# Antibody Fv variants against a Bradyrhizobium DUF465 domain-containing protein

The target was a DUF465 domain-containing protein from Bradyrhizobium.

Target sequence (residues cited without a prefix): MTAVINSELDQLRRGIAERQRYIEGQQVLIEVLEHDGHDVREQEIALNSERSKLDQQLQLLRKRQA

Starting Fv (heavy chain H:, light chain L:, each numbered sequentially): VH: EVQLQQSGPELVKPGASVKISCKASGYEFSDYNLHWVKQSHGKSLEWVGYTNPLLLEIGYNQKFKSKATLTLDNSSRTAYMELRSLTSEDSAVYYCVRHDDLSLVDKSPYWGQGTTLTVSS VL: DIKMTQSPSSMYASLGERVTITCKASQGASSYFSWFQQKPGKSPKTLIYRASNLADGVPSRFSGSGSGQDYSLTISSLEYEDMGIYYCLQNLFNVFTFGAGTKLELK

Structure prediction before any mutation:
Amino acid sequence: MTAVINSELDQLRRGIAERQRYIEGQQVLIEVLEHDGHDVREQEIALNSERSKLDQQLQLLRKRQA
Amino acid sequence: EVQLQQSGPELVKPGASVKISCKASGYEFSDYNLHWVKQSHGKSLEWVGYTNPLLLEIGYNQKFKSKATLTLDNSSRTAYMELRSLTSEDSAVYYCVRHDDLSLVDKSPYWGQGTTLTVSS
Amino acid sequence: DIKMTQSPSSMYASLGERVTITCKASQGASSYFSWFQQKPGKSPKTLIYRASNLADGVPSRFSGSGSGQDYSLTISSLEYEDMGIYYCLQNLFNVFTFGAGTKLELK
Repeated sequence: MTAVINSELDQLRRGIAERQRYIEGQQVLIEVLEHDGHDVREQEIALNSERSKLDQQLQLLRKRQA
Repeated sequence: EVQLQQSGPELVKPGASVKISCKASGYEFSDYNLHWVKQSHGKSLEWVGYTNPLLLEIGYNQKFKSKATLTLDNSSRTAYMELRSLTSEDSAVYYCVRHDDLSLVDKSPYWGQGTTLTVSS
Repeated sequence: DIKMTQSPSSMYASLGERVTITCKASQGASSYFSWFQQKPGKSPKTLIYRASNLADGVPSRFSGSGSGQDYSLTISSLEYEDMGIYYCLQNLFNVFTFGAGTKLELK
């Protein structure tokens, strides 16, 4: 029971970390594209969706760790 | 009131190990990463690594990966840095730094008071 | 590798002068740039975070600006207590990169 619960929390933590790294990489990419004069509207919309998913994962992690 | 209380100064011999602590209070511990910074000669700053109390992540500057071990104890709200195989090159002031890496709370970085390590033969 | 070029390395200024210190990052990111002050024998104190936000308890004569790769710290009217060493800090991908510092001395 406890080992299964810890594995689920570990999977959630890894998913959060992966999404954060992706978001940070996309933010850097958007900055480069904007500097070069490209339209980044689609990338910004997708990035905001990822931030919303990250917020949901963080909320879930905090609840499960309580 | 936010506090990062670091352990006191250390005077050690070459070859020994030391464990420096950073006890946090006055804020939600899991909202921030704790970073470790080495300052040599009162000016030169080098990043050692970080710990993430929420995600239980640890990251290292490659330069320090064989020198430092970072750990956390969430129950005591304390971060630790162990430095091993000490030489005079390790003599420095070491800081823990609270940083909002996940942009959860939009607060400024906060520096501990520092721990002076002196390695003398 | 991310590199941070801070200018000048040292400067002299008179009370009441406007002081500007700059940092250029080799790779830009929009949100994790800060400035801190260190006085002799003391721990660092954050002045500006996220490029332009004033940290709690820091006088309003301090301001930060910039984006991308180019950032500056300005002291609008220098006071005696502002003497010390100033550093920039970029946190990108949870990695801190520091400027080499600017020593600010009274003329």

All structures and binding outcomes here are predictions drawn from modeled interfaces, not measurements.

## 1. H:Leu55→Ile and H:Leu102→Thr

The first variant combined H:Leu55→Ile in CDR-H2 with H:Leu102→Thr in CDR-H3. H:Leu55 had packed against Arg13, Ile16 and Ala17 of the target, and H:Leu102 against Gln20. The variant was predicted to bind worse than the starting design, which remained the running best.

No reliable pose emerged. Both replacements branch close to the backbone and may have fitted less well than leucine, but their effects could not be separated.

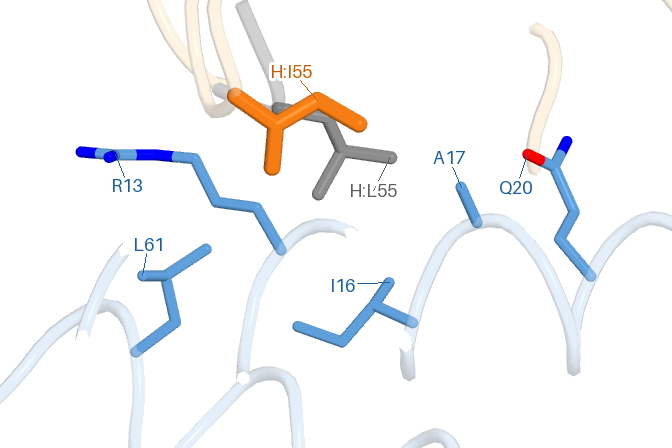
H:Leu55→Ile is overlaid on the earlier pose near Arg13, Ile16, Ala17, Gln20 and Leu61, with the old side chain gray, the new one orange and target residues blue. Each close-up shows one of several predicted models, with close polar atoms joined by dashes; the discussion ignores those that don't recur across predictions.

## 2. H:Ser103→Gly

H:Ser103→Gly altered a CDR-H3 residue that had no consistent contact with the target. The change was computed to be strongly unfavorable and was dropped.

The model could not place this variant with confidence, and no lost contact explained the result. Glycine may have made the loop too flexible to hold the neighboring leucines in position.

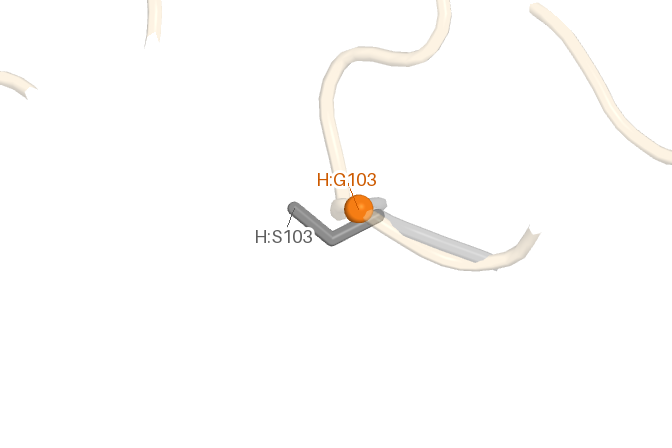
H:Ser103→Gly is overlaid on the earlier pose, with no target residue near enough to be drawn.

## 3. H:Leu56→Gly

In CDR-H2, H:Leu56→Gly removed a side chain that had rested against Arg13. This variant ranked lower than the running best and was set aside.

Its binding pose was uncertain. Glycine offers no side chain to cover the aliphatic stem of an arginine, and it may also have loosened the loop.

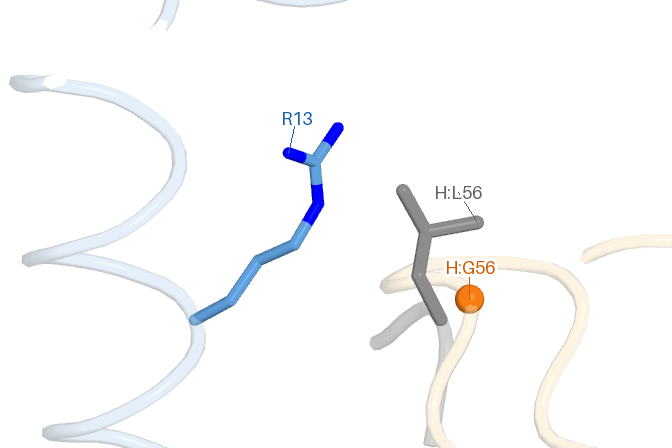
H:Leu56→Gly is overlaid on the earlier pose beside Arg13.

## 4. L:Leu92→Phe

L:Leu92→Phe enlarged a CDR-L3 residue that had only grazed Val28. The model judged the variant less likely to bind, so leucine was retained.

Again there was no dependable pose. The ring may have crowded neighboring loops, although the faint original contact gave little basis for an explanation.

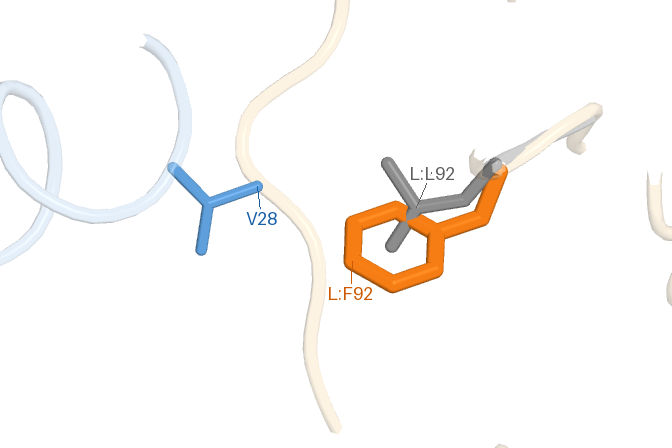
L:Leu92→Phe is overlaid on the earlier pose beside Val28.

## 5. H:Asp100→Arg

H:Asp100→Arg reversed the charge at a CDR-H3 position that had made no lasting target contact. The variant was predicted to bind far better and became the running best.

H:Arg100 formed a salt bridge with Glu24. H:Leu102 gained a backbone hydrogen bond to Gln20 and packing against Leu58, and H:Leu104 gained packing against Gln20, while H:Leu55 lost its contact with Ala17. A long, positive side chain probably reached a carboxylate that aspartate would have repelled, helping the whole loop settle onto the helical surface.

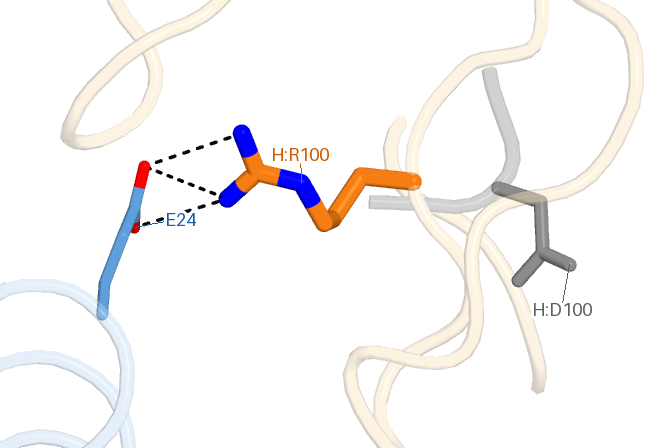
H:Asp100→Arg is shown with Glu24.

## 6. H:Leu55→Trp and H:Glu57→Tyr

H:Leu55→Trp and H:Glu57→Tyr placed two aromatic residues in CDR-H2. H:Leu55 had packed against Arg13 and Ile16, whereas H:Glu57 had only brushed Ala17. The pair was predicted to be very harmful and was not kept.

The variant had no trustworthy pose. The rings may have been too bulky to lie against this stretch of helix, but neither change was tested alone.

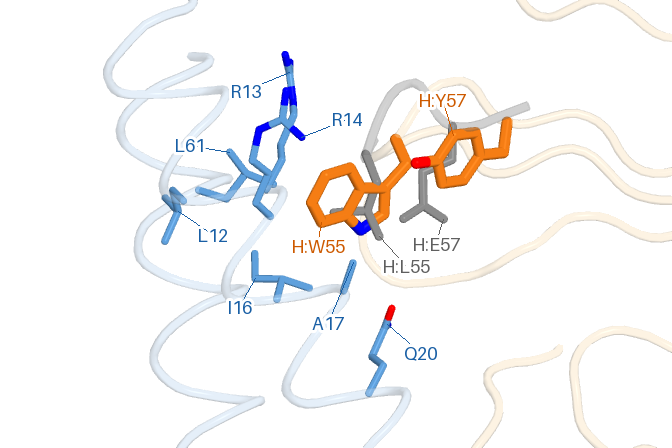
H:Leu55→Trp and H:Glu57→Tyr are shown with nearby target residues, including Arg13, Ile16, Ala17 and Gln20.

## 7. H:Leu55→Phe and L:Gly28→Val

This variant paired H:Leu55→Phe, at the contact with Arg13 and Ile16, with L:Gly28→Val in CDR-L1, where glycine had lightly touched the target's Val28. It ranked far lower, leaving the running best unchanged.

No pose was well supported. Every variant replacing H:Leu55 had now fared worse, which suggested a preference for leucine's shape, but each had carried a second change. Here, valine could also have disrupted a backbone turn that depended on glycine.

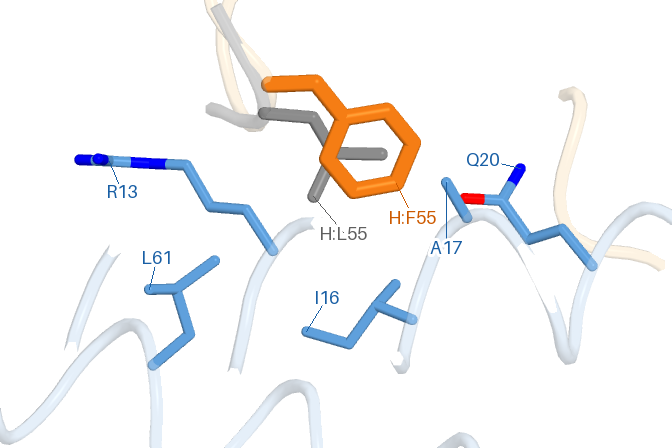
H:Leu55→Phe is shown with Arg13, Ile16, Ala17, Gln20 and Leu61.

## 8. L:Ser30→Pro and L:Phe33→Leu

L:Ser30→Pro and L:Phe33→Leu both lay in CDR-L1. The serine had made marginal contact with Val28 and Glu31, and the phenylalanine had no stable target contact. Together the changes were computed to be favorable, and both entered the running best.

L:Pro30 packed against Glu31, while L:Leu33 still made no regular contact. L:Gln27 and L:Tyr32 gained packing against Val28, and the backbone of framework residue L:Gly68 hydrogen-bonded to His35. H:Ser30 lost its hydrogen bond to Arg62. Proline may have stiffened the loop in a useful shape, or leucine may have adjusted its support from beneath, so the gain could be credited only to the pair.

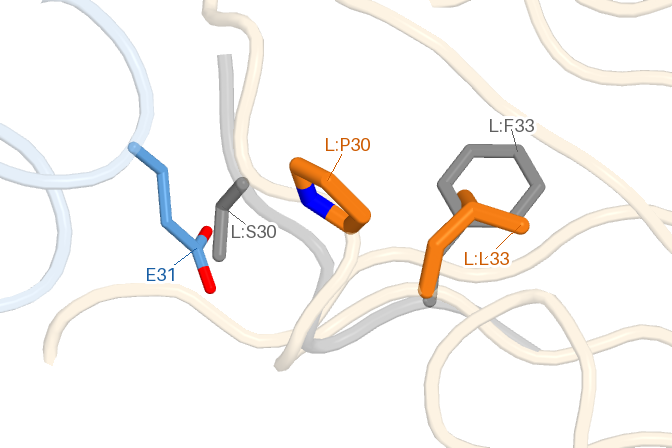
L:Ser30→Pro and L:Phe33→Leu are shown with Glu31, with the earlier binder overlaid on the new pose.

## 9. H:Leu56→Tyr

H:Leu56→Tyr put a ring at the CDR-H2 position that lay against Arg13. The change was predicted to be harmless but offered no advantage, and leucine stayed.

Tyrosine also packed against Arg13. Taken with the glycine result, this suggested that the position needed a substantial side chain but was permissive about its shape.

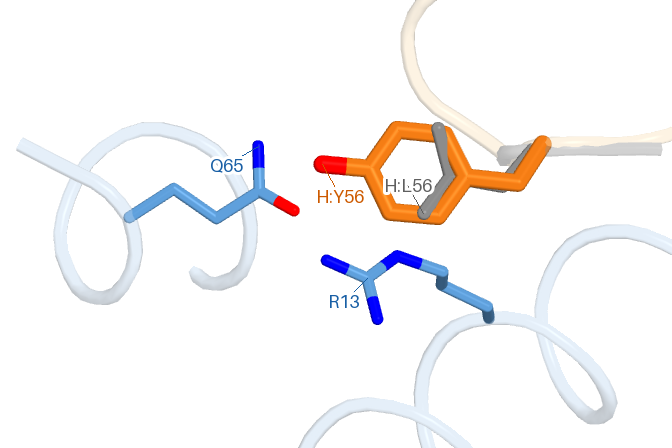
H:Leu56→Tyr is shown with Arg13 and Gln65.

## 10. H:Ser30→Thr and H:Leu102→Phe

H:Ser30→Thr in CDR-H1 was combined with H:Leu102→Phe in CDR-H3. The serine had just reached Arg62, while the leucine had packed against Leu58 and hydrogen-bonded to Gln20 through its backbone. By the model, the variant was much less likely to bind, and it was discarded.

H:Thr30 remained marginal, but H:Phe102 packed against Glu24 in place of its former partners. The H:Arg100 salt bridge to Glu24 disappeared, as did the H:Leu104 contact with Gln20 and a backbone hydrogen bond from H:Leu54 to Arg13. H:Leu55 regained Ala17. The ring plausibly displaced arginine from the glutamate, although a contribution from threonine could not be excluded.

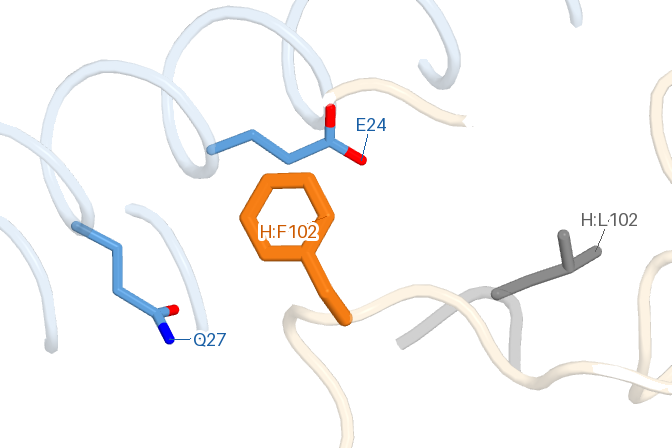
H:Leu102→Phe is shown with Glu24 and Gln27 of the target, with the earlier binder overlaid on the new pose.

## 11. H:Leu54→Ile

H:Leu54→Ile altered a CDR-H2 residue that had packed against Leu61 and Arg62 and made a backbone hydrogen bond to Arg13. The variant ranked about level with the running best and was not adopted.

Isoleucine preserved these interactions. The hydrogen bond did not involve the side chain, and either isomer apparently supplied enough nonpolar surface.

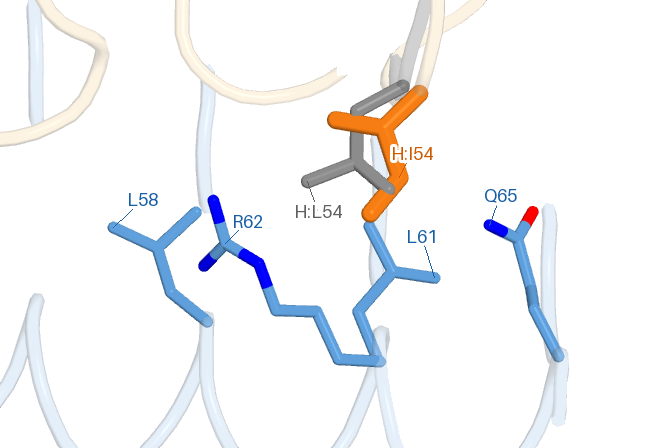
H:Leu54→Ile is shown with Leu58, Leu61, Arg62 and Gln65.

## 12. H:Leu102→Phe and H:Leu104→Phe

H:Leu102→Phe and H:Leu104→Phe enlarged both CDR-H3 leucines. The first had engaged Gln20 and Leu58, and the second had packed against Gln20, Ile23 and Leu54. Predicted binding was worse, and the running best stood.

H:Phe102 again moved to Glu24, H:Phe104 only skimmed Leu58, and H:Leu55 regained Ala17. The enlarged loop apparently could not keep its original seat. The recurring shift cast suspicion on position 102, though this variant did not isolate it.

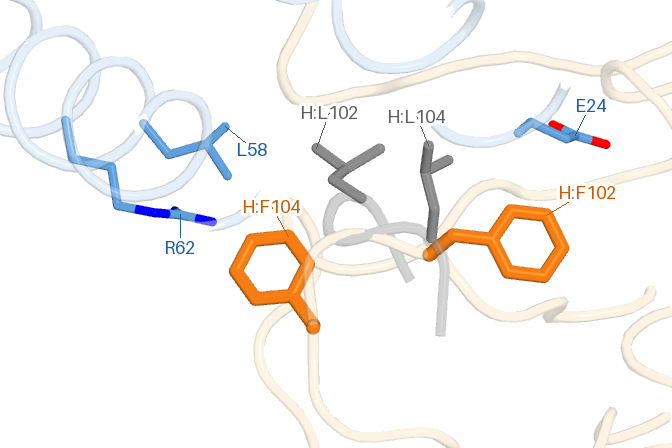
H:Leu102→Phe and H:Leu104→Phe are shown with Glu24, Leu58 and Arg62, with the earlier binder overlaid on the new pose.

## 13. L:Tyr32→Phe

L:Tyr32→Phe removed the hydroxyl from a CDR-L1 ring that had packed against the target's Glu24, Gln27 and Val28. The change was computed to be roughly neutral, and tyrosine was retained.

Phenylalanine kept the same partners, implying that the ring mattered more than the hydroxyl.

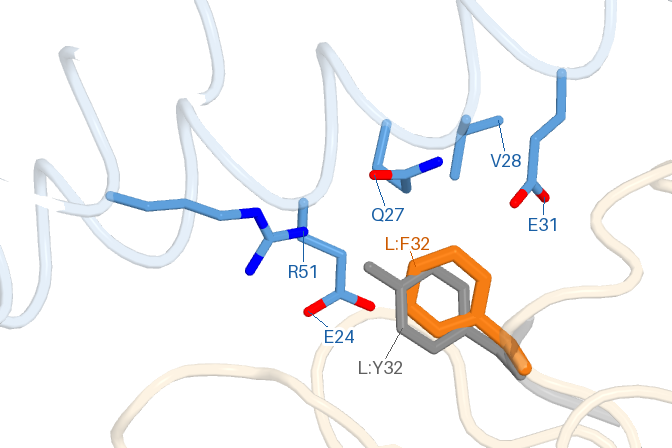
L:Tyr32→Phe is shown with the target's Glu24, Gln27, Val28, Glu31 and Arg51.

## 14. H:Leu104→Phe

H:Leu104→Phe was next made alone, at the CDR-H3 contact with Gln20, Ile23 and Leu54. The variant was predicted to bind about as well as the running best, which it did not replace.

The ring kept those contacts and also reached Glu24, without evident benefit. Since this site tolerated phenylalanine, the decline in variant 12 probably arose from H:Phe102, alone or through crowding between the rings.

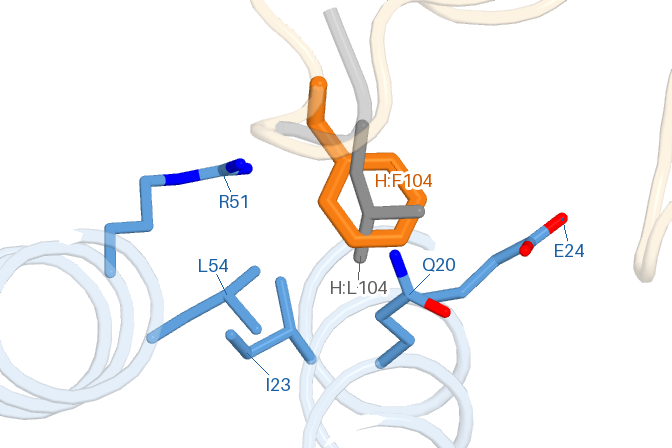
H:Leu104→Phe is shown with the target's Gln20, Ile23, Glu24, Arg51 and Leu54.

## 15. H:Asp31→Gly and H:Leu56→Ile

H:Asp31→Gly in CDR-H1 accompanied H:Leu56→Ile in CDR-H2. The aspartate had formed a salt bridge with Arg62, and the leucine had packed against Arg13. The ranking was essentially unchanged, and neither change was carried forward.

H:Gly31 made only slight contact with Arg62, H:Ile56 still packed against Arg13, and H:Leu54 lost its backbone hydrogen bond to Arg13. The salt bridge therefore seemed dispensable, unless isoleucine had offset its loss.

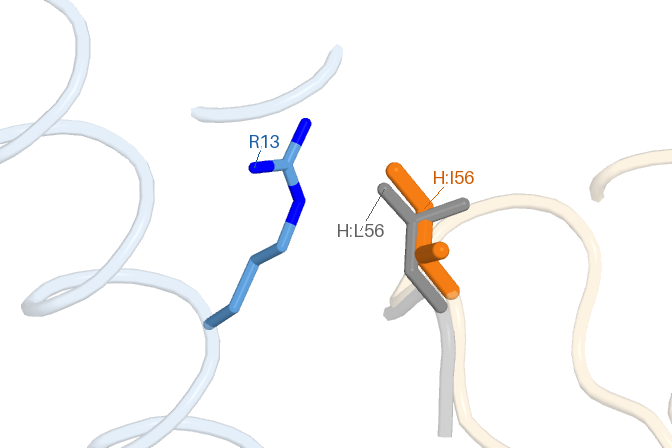
H:Leu56→Ile is shown with Arg13.

## Final design and target preferences

The best design overall was variant 8, carrying H:Asp100→Arg, L:Ser30→Pro and L:Phe33→Leu. It was predicted to bind far better than the starting Fv, and its interface was modeled with confidence.

Final sequence: VH: EVQLQQSGPELVKPGASVKISCKASGYEFSDYNLHWVKQSHGKSLEWVGYTNPLLLEIGYNQKFKSKATLTLDNSSRTAYMELRSLTSEDSAVYYCVRHRDLSLVDKSPYWGQGTTLTVSS VL: DIKMTQSPSSMYASLGERVTITCKASQGAPSYLSWFQQKPGKSPKTLIYRASNLADGVPSRFSGSGSGQDYSLTISSLEYEDMGIYYCLQNLFNVFTFGAGTKLELK

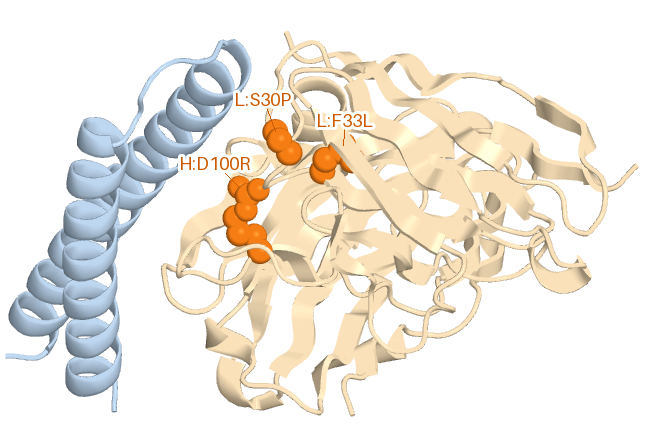
The whole final complex is shown with the target pale blue, the binder pale orange and the side chains that differ from the start as orange spheres.

The predictions most clearly favored a long, positive side chain at H:100, opposite Glu24. Beside it, they favored leucine at H:102, against Leu58, and either leucine or phenylalanine at H:104, against Gln20, Ile23 and Leu54. Serine was preferred to glycine at H:103, whose backbone hydrogen-bonded to Arg51 in the final model.

In CDR-H2, the model accepted leucine or isoleucine at H:54, facing Leu61 and Arg62, and a sizable aliphatic or aromatic residue at H:56, facing Arg13. Leucine remained the best-supported choice at H:55. The H:Asp31 salt bridge to Arg62 appeared optional.

On the light chain, the predictions favored L:Pro30 together with L:Leu33 and accepted either tyrosine or phenylalanine at L:32. These positions helped cover the helix from Glu24 to Glu31, alongside L:Gln27, L:Ser31 and L:Phe93, which were never varied.

The predictions argued against aspartate at H:100, glycine at H:56 or H:103, and phenylalanine at L:92. Aromatic rings at H:55 or H:102 also appeared best avoided, although that evidence came only from paired changes.